# Reshaping a nanobody against the bacterial ribonuclease P protein

A largely helical surface that mixes oily side chains with charges and amides poses a double problem: a binder must cover the nonpolar groups while leaving the polar ones a partner or access to water. The protein component of bacterial ribonuclease P presented such a site to a nanobody.

Target sequence: MYYIPSDERKFGIWVQKGFRGGVKRNKVRRRIREIYRRNKRFLKKGTYLFYIKKKAQEAEFRELLEEFMKITQGAGLWQG

Starting nanobody: EVQLVESGGGLVQAGGSLRLSCVASGITVSSSILAWYRQPPGNERDWVATILSSSPGYADSVKGRFTVSRDNAKNTLYLQMNSLEPEDTATYYCWDYYSQIWGQGTLVTVSS

This is the structural model for those sequences.
Amino acid sequence: MYYIPSDERKFGIWVQKGFRGGVKRNKVRRRIREIYRRNKRFLKKGTYLFYIKKKAQEAEFRELLEEFMKITQGAGLWQG
Amino acid sequence: EVQLVESGGGLVQAGGSLRLSCVASGITVSSSILAWYRQPPGNERDWVATILSSSPGYADSVKGRFTVSRDNAKNTLYLQMNSLEPEDTATYYCWDYYSQIWGQGTLVTVSS
């Protein structure tokens, strides 16, 4: 994940090659977008760029959320 | 109603250990995403550790010294703090992701 501070909220998603079809890739993109949407008000403003590895295509929603939390908490981006 | 109550803070010498407790009500600790944060005097609140269904997450500054755990029968989250340093001095807060509730905090003071 890359973070660029600013006064705006923006996000982007890059998906690794080797997903098993567009349906799986689009499902992972929708889930990551939803995780960001639910949490963006608790995060510092700025641009968030997520690189999604192909193993994510088999992940449950909670597993994706837990990885998102590890990354954003570790980067100090949560505003309580 | 969700409540989180921290305890176990106090004054300890550098190199010492403390165990913090966070007793929860209104949520089930075994199915929650719970975290410890700390606020050093005059500073912002910093993430410390998160207990997850996968492996727990730790801030780099506490990795290897702090261990987060839970006791489902007591509905309690723990933070075992070893090899304490003066830089660990802070008010420590328990936090639940789903409810977004914070506890009141417990003060830890580490003297040199």

All structures and binding effects here came from computation rather than experiment. Numbering is sequential along each chain, and residues belong to the nanobody unless marked as the target's.

At the start, Ile33, Trp95 and Tyr97 lay against target Met69, the latter two also touching target Trp78. In CDR2, Leu52 and serines 53 to 55 engaged target Glu66 and Lys70, while Thr50 hydrogen-bonded to target Gln73. Each mutant was built from the best design so far, called the parent.

## Trp55 and Val95

Tryptophan in place of Ser55, with valine in place of Trp95, was expected to reduce affinity. Ser55 had hydrogen-bonded to target Lys70, and Trp95 had covered nonpolar surface. The mutant could not be placed reliably, so neither replacement could be singled out.

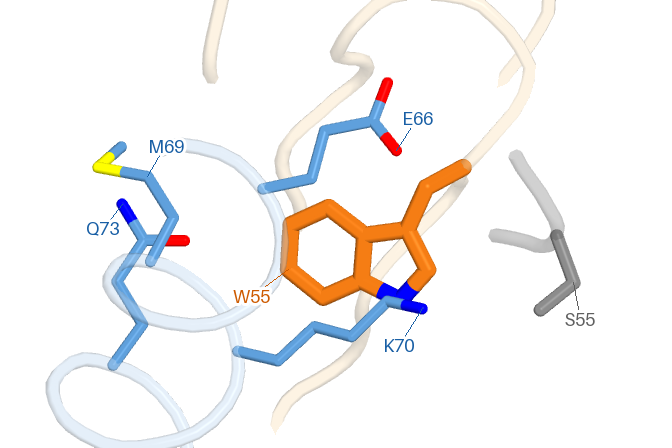
Tryptophan (orange, new) in place of Ser55 (gray, old), near target Glu66, Met69, Lys70 and Gln73 (blue). Dashes in these pictures mark polar contacts in a single prediction; the text counts only contacts that most of the models share.

## Phe97

Phenylalanine in place of Tyr97 was expected to reduce affinity sharply. Tyr97 had nestled among target Leu65, Met69 and Trp78 and hydrogen-bonded to target Asn39. Removing just its hydroxyl left no trustworthy binding arrangement, suggesting that this polar link helped to locate CDR3.

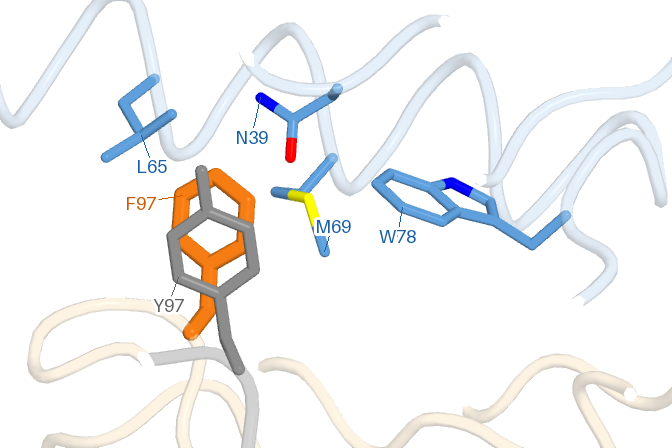
Phenylalanine in place of Tyr97, with target Asn39, Leu65, Met69 and Trp78.

## Gln31 and Ala97

Reduced affinity was predicted for glutamine in place of Ser31 with alanine in place of Tyr97. Ser31 had made a backbone hydrogen bond with target Arg62. No convincing complex emerged, possibly because alanine offers neither ring nor hydroxyl, though glutamine may have contributed.

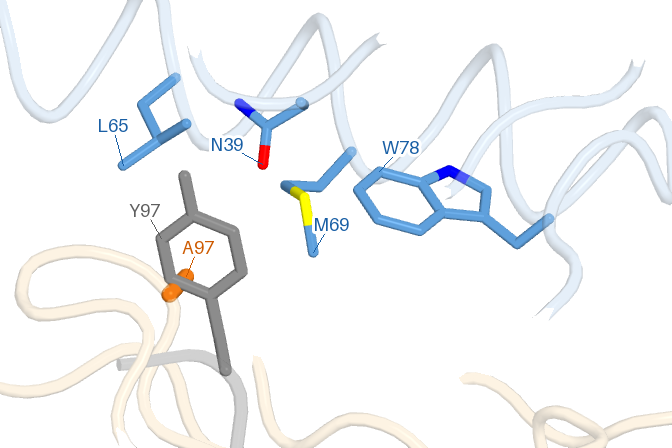
Alanine in place of Tyr97, with target Asn39, Leu65, Met69 and Trp78.

## Met52, Arg53 and Met98

Methionine in place of both Leu52 and Tyr98, with arginine in place of Ser53, was expected to enhance affinity, and this mutant became the parent. Met52 kept leucine's contacts with target Glu66 and Lys70. Arg53 retained the backbone hydrogen bond to target Glu66, lost the side-chain one, and leaned on target Arg62 despite their shared positive charge. Tyr98 had only grazed the target, and Met98 made no lasting contact. These contacts did not readily explain the gain.

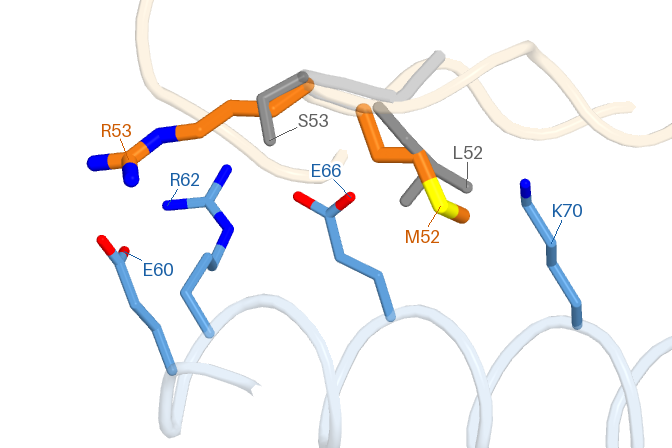
Arginine in place of Ser53 and methionine in place of Leu52, near target Arg62, Glu66 and Lys70.

## Phe32 and Ser97

With phenylalanine in place of Ser32 and serine in place of Tyr97, predicted affinity fell steeply. Ser32 had only brushed target Arg62, and the mutant's position was uncertain. Serine keeps a hydroxyl at 97 but probably lacks the reach of tyrosine; bulk at 32 may also have hurt.

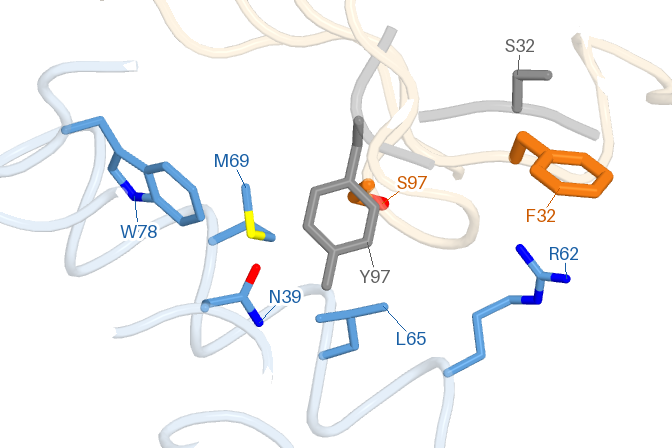
Serine in place of Tyr97 and phenylalanine in place of Ser32, near target Asn39, Arg62 and Met69.

## Leu52, Ser53 and Gly55

Leucine in place of Met52, serine in place of Arg53 and glycine in place of Ser55 were together expected to reduce affinity. Positions 52 and 53 recovered their original contacts, while 55 lost its hydrogen bonds to target Lys70. Regaining a hydrogen bond to target Glu66 was thus not enough to improve the whole.

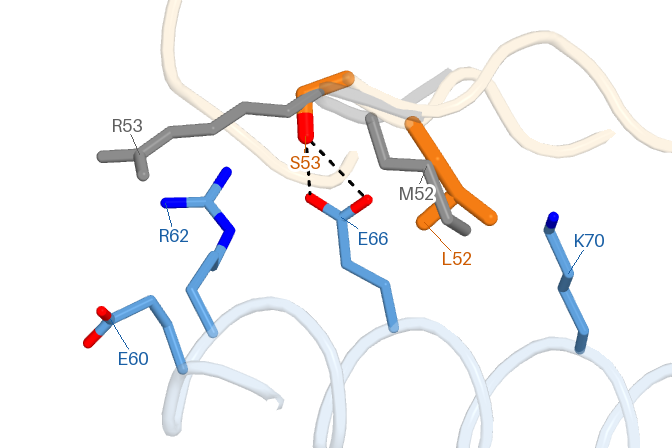
Serine in place of Arg53 and leucine in place of Met52, near target Arg62, Glu66 and Lys70.

## Ala55, Phe95 and Val97

Alanine in place of Ser55, phenylalanine in place of Trp95 and valine in place of Tyr97 reduced the expected affinity. The nanobody shifted, positions 55 and 95 disengaged, and Val97 touched only target Leu65. New framework contacts, including Tyr37 against target Phe42, apparently could not compensate for three smaller side chains.

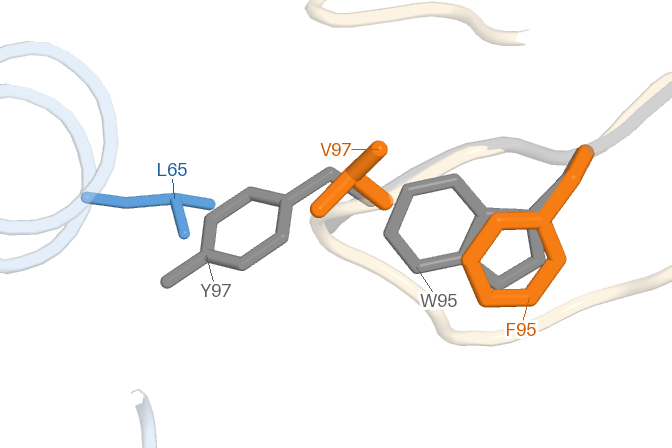
Valine in place of Tyr97 and phenylalanine in place of Trp95, with target Leu65 and the parent overlaid on the new pose.

## Asn57 and Tyr95

Asparagine in place of Gly57, with tyrosine in place of Trp95, was expected to enhance affinity. Where glycine had made no stable contact, Asn57 rested against target Gln73 and hydrogen-bonded to it, as two amides readily do. The nanobody shifted, and position 95 left target Met69 and Trp78 for target Phe42, joined by Tyr37. Either the polar link or the aromatic packing could have helped, and both replacements were carried forward.

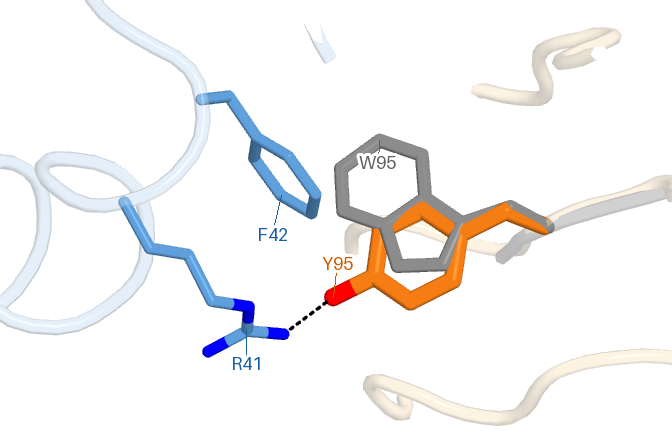
Tyrosine in place of Trp95, near target Arg41 and Phe42, with the parent overlaid on the new pose.

## Phe95 and Asn97

Phenylalanine in place of Tyr95 and asparagine in place of Tyr97 left predicted affinity about unchanged, and the parent stayed. Phe95 still met target Phe42. Position 97 gave up target Phe42 and Trp78, kept target Met69 and gained a hydrogen bond to target Asn39, while Gln100 bonded to target Arg41. Polar gains may have balanced the lost packing.

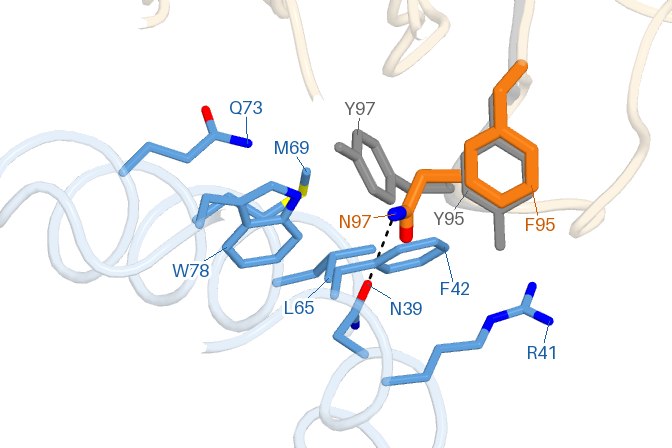
Asparagine in place of Tyr97 and phenylalanine in place of Tyr95, near target Asn39, Phe42, Met69 and Trp78.

## Tyr31, Val33 and Pro95

Tyrosine in place of Ser31, valine in place of Ile33 and proline in place of Tyr95 were expected to reduce affinity greatly. Ile33 had covered target Leu65 and Glu66, and Tyr95 target Phe42. No dependable structure resulted. Valine has less reach and proline can distort a strand, but the individual effects were unresolved.

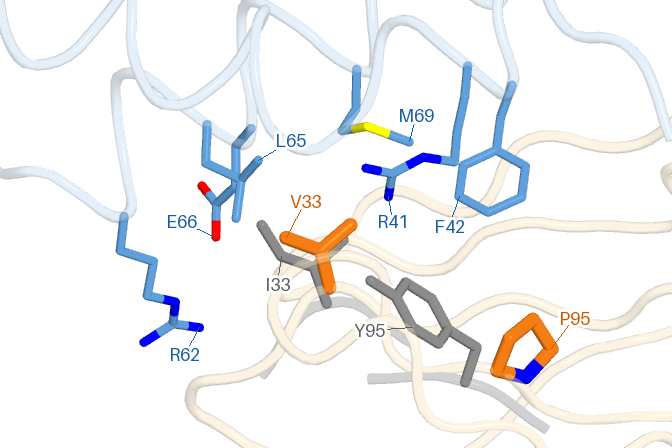
Valine in place of Ile33 and proline in place of Tyr95, near target Phe42, Leu65 and Glu66.

## Trp31, Tyr52 and Tyr98

Tryptophan in place of Ser31, with tyrosine in place of both Met52 and Met98, strongly reduced the expected affinity. Met52 had lain across target Glu66 and Met69, while Ser31 and Met98 met target Arg62. Three added aromatic groups may have crowded this helix, although the complex was too uncertain to tell.

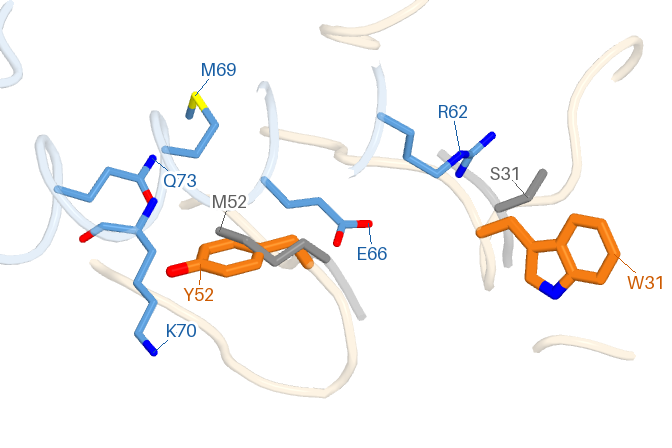
Tyrosine in place of Met52 and tryptophan in place of Ser31, near target Arg62, Glu66 and Met69.

## Phe98

Phenylalanine in place of Met98 was expected to reduce affinity. Contact moved from target Arg62 to target Phe61. Pairing two rings can look attractive, but a flexible chain alongside the arginine seemed to suit this spot better.

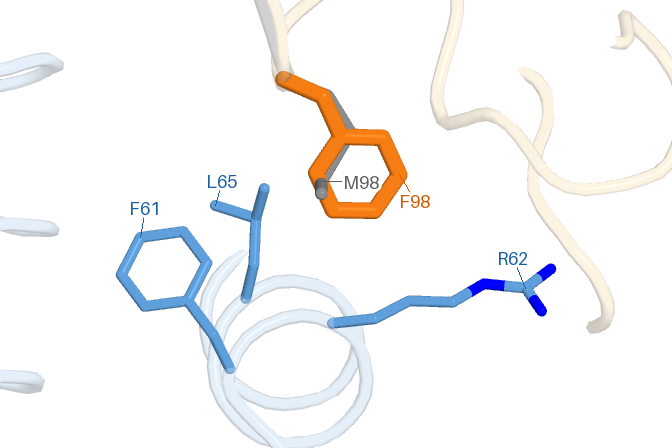
Phenylalanine in place of Met98, with target Phe61, Arg62 and Leu65.

## Phe50 and Thr97

For phenylalanine in place of Thr50 with threonine in place of Tyr97, the prediction was much reduced affinity. Phe50 reached target Met69 and Trp78, which Tyr97 had covered, while Thr97 touched target Leu65 and made a backbone hydrogen bond with target Arg38. Positions 50 and 57 both lost their hydrogen bonds to target Gln73, perhaps leaving that amide covered but poorly paired.

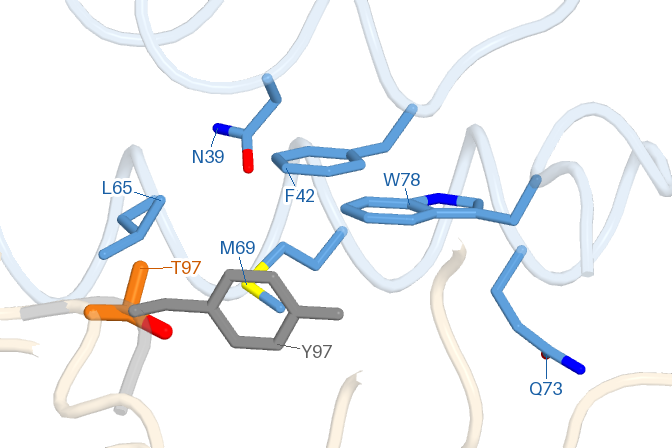
Threonine in place of Tyr97, near target Phe42, Leu65, Met69 and Trp78.

## Arg31

Arginine in place of Ser31 was expected to make little difference and was not kept. A backbone hydrogen bond with target Arg62 gave way to a glancing contact, suggesting that the bond had contributed little.

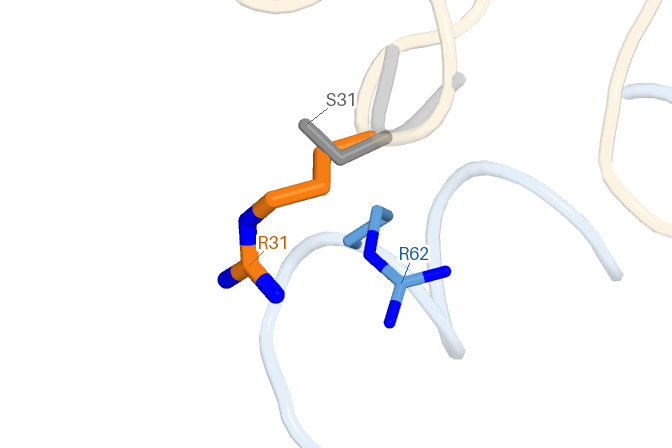
Arginine in place of Ser31, beside target Arg62.

## Phe52

Phenylalanine in place of Met52 was expected to reduce affinity severely. Methionine had fitted against target Glu66 and Met69, whereas the mutant found no reliable fit. Since leucine had also been accommodated here, the broad, rigid ring was a likely difficulty.

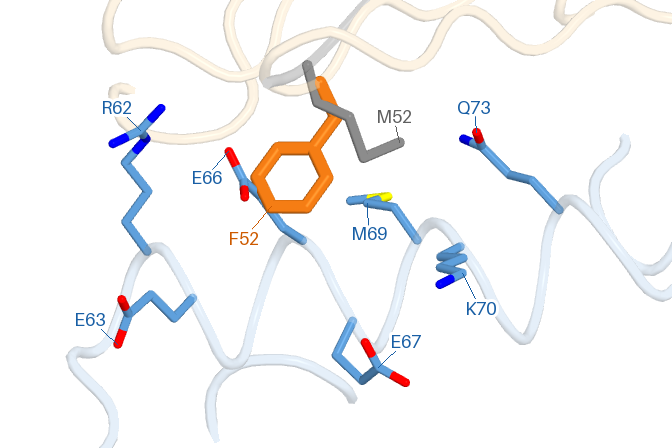
Phenylalanine in place of Met52, overlaid on the parent's pose near target Glu66, Met69 and Lys70.

## Arg32, Ile50 and Arg57

Arginine in place of both Ser32 and Asn57, with isoleucine in place of Thr50, brought a large drop in expected affinity. Two hydrogen-bond partners of target Gln73 were replaced, and positive charge was added near target Arg62. Either could have mattered, but no credible complex was available to check.

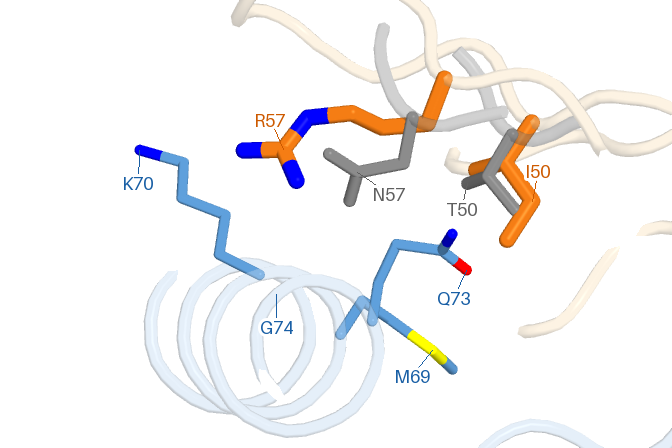
Arginine in place of Asn57 and isoleucine in place of Thr50, near target Met69, Lys70 and Gln73.

## Thr31, Thr53 and Phe98

Threonine in place of both Ser31 and Arg53, with phenylalanine in place of Met98, was expected to reduce affinity. Thr53 removed a like charge near target Arg62 and hydrogen-bonded to target Glu66. Phe98 spread over target Phe61, Arg62 and Leu65, while Thr31 lost serine's backbone bond. The mostly richer contacts did not explain the decline, though Phe98 alone had also been unfavorable.

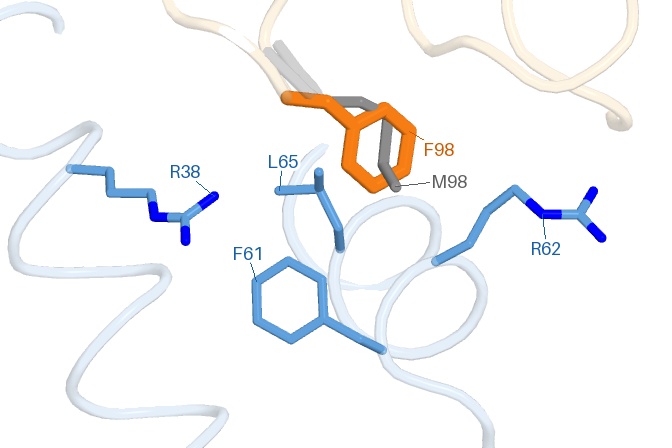
Phenylalanine in place of Met98, with target Arg38, Phe61, Arg62 and Leu65.

## Gly55

Glycine in place of Ser55 was expected to enhance affinity and was kept. Neither residue held a stable target contact, so the effect was probably indirect, with glycine letting CDR2 settle differently. Met52 regained target Lys70, and Ala59 and Ser61 reached target Gly80 as Tyr37 left it, while Tyr95 and Tyr97 released target Phe42. The same replacement had appeared in a losing triple mutant, but in that parent Ser55 still bonded to target Lys70.

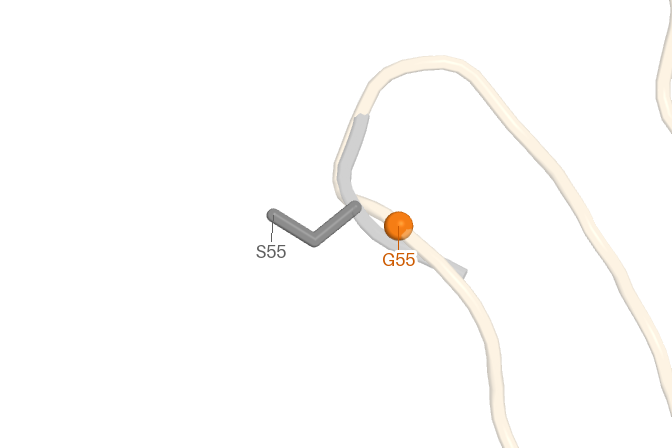
Glycine in place of Ser55, with no target residue near enough to draw.

## Thr31, Val57 and Trp95

Threonine in place of Ser31, valine in place of Asn57 and tryptophan in place of Tyr95 were expected to reduce affinity greatly. Thr31 gained a backbone hydrogen bond with target Arg62, Val57 still touched target Gln73, and Trp95 reached target Phe42. However, the nanobody moved, parting Ile33 from target Glu66, Tyr37 from target Phe42 and Trp47 from target Trp78. Those losses may have outweighed the local gains.

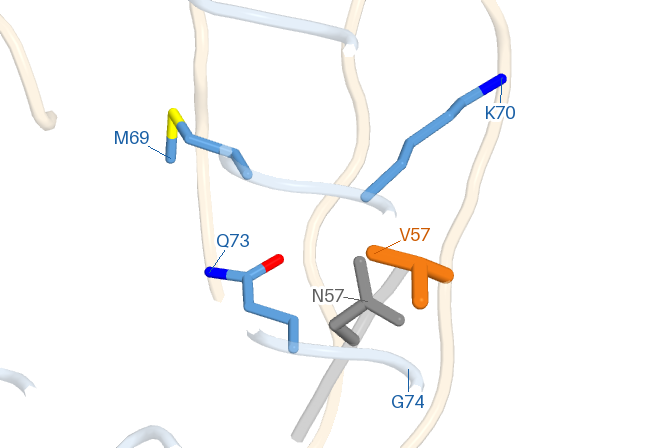
Valine in place of Asn57, near target Met69, Lys70, Gln73 and Gly74.

## What the predictions favor

The best design carried Met52, Arg53, Gly55, Asn57, Tyr95 and Met98. It had a confidently modelled interface and was expected to bind far better than the starting nanobody.

Final sequence: EVQLVESGGGLVQAGGSLRLSCVASGITVSSSILAWYRQPPGNERDWVATIMRSGPNYADSVKGRFTVSRDNAKNTLYLQMNSLEPEDTATYYCYDYMSQIWGQGTLVTVSS

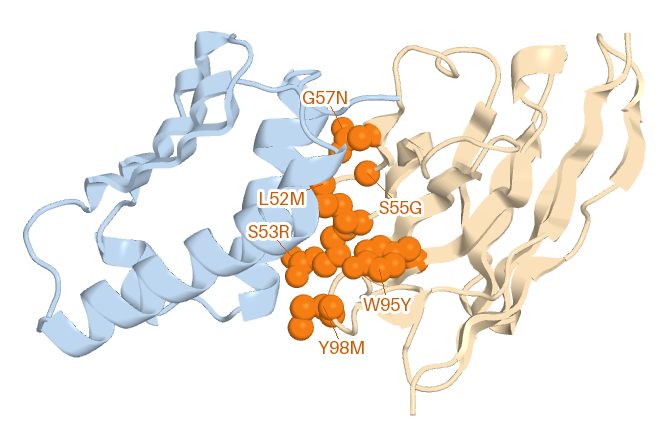
The final complex, with the target pale blue, the nanobody pale orange and the replaced side chains as orange spheres.

The predictions favor nonpolar cover along the target helix from Phe61 to Lys70, supplied by Ile33, Met52 and Met98, with flexible chains at 52 and 98. Position 97 prefers a side chain that both packs and hydrogen-bonds: Tyr97 finally touched target Leu65, Met69 and Trp78 and bonded to target Gln73, and only asparagine, alongside Phe95, matched tyrosine.

Around this core, the favored design sets small polar Thr50 and Asn57 beside target Gln73, framework Tyr37 and Trp47 against target Phe42 and Trp78 respectively, and glycine at 55. The predictions argue against aromatic rings at 52, phenylalanine at 97 or 98 and, less certainly because other replacements came with them, larger nonpolar side chains at 50.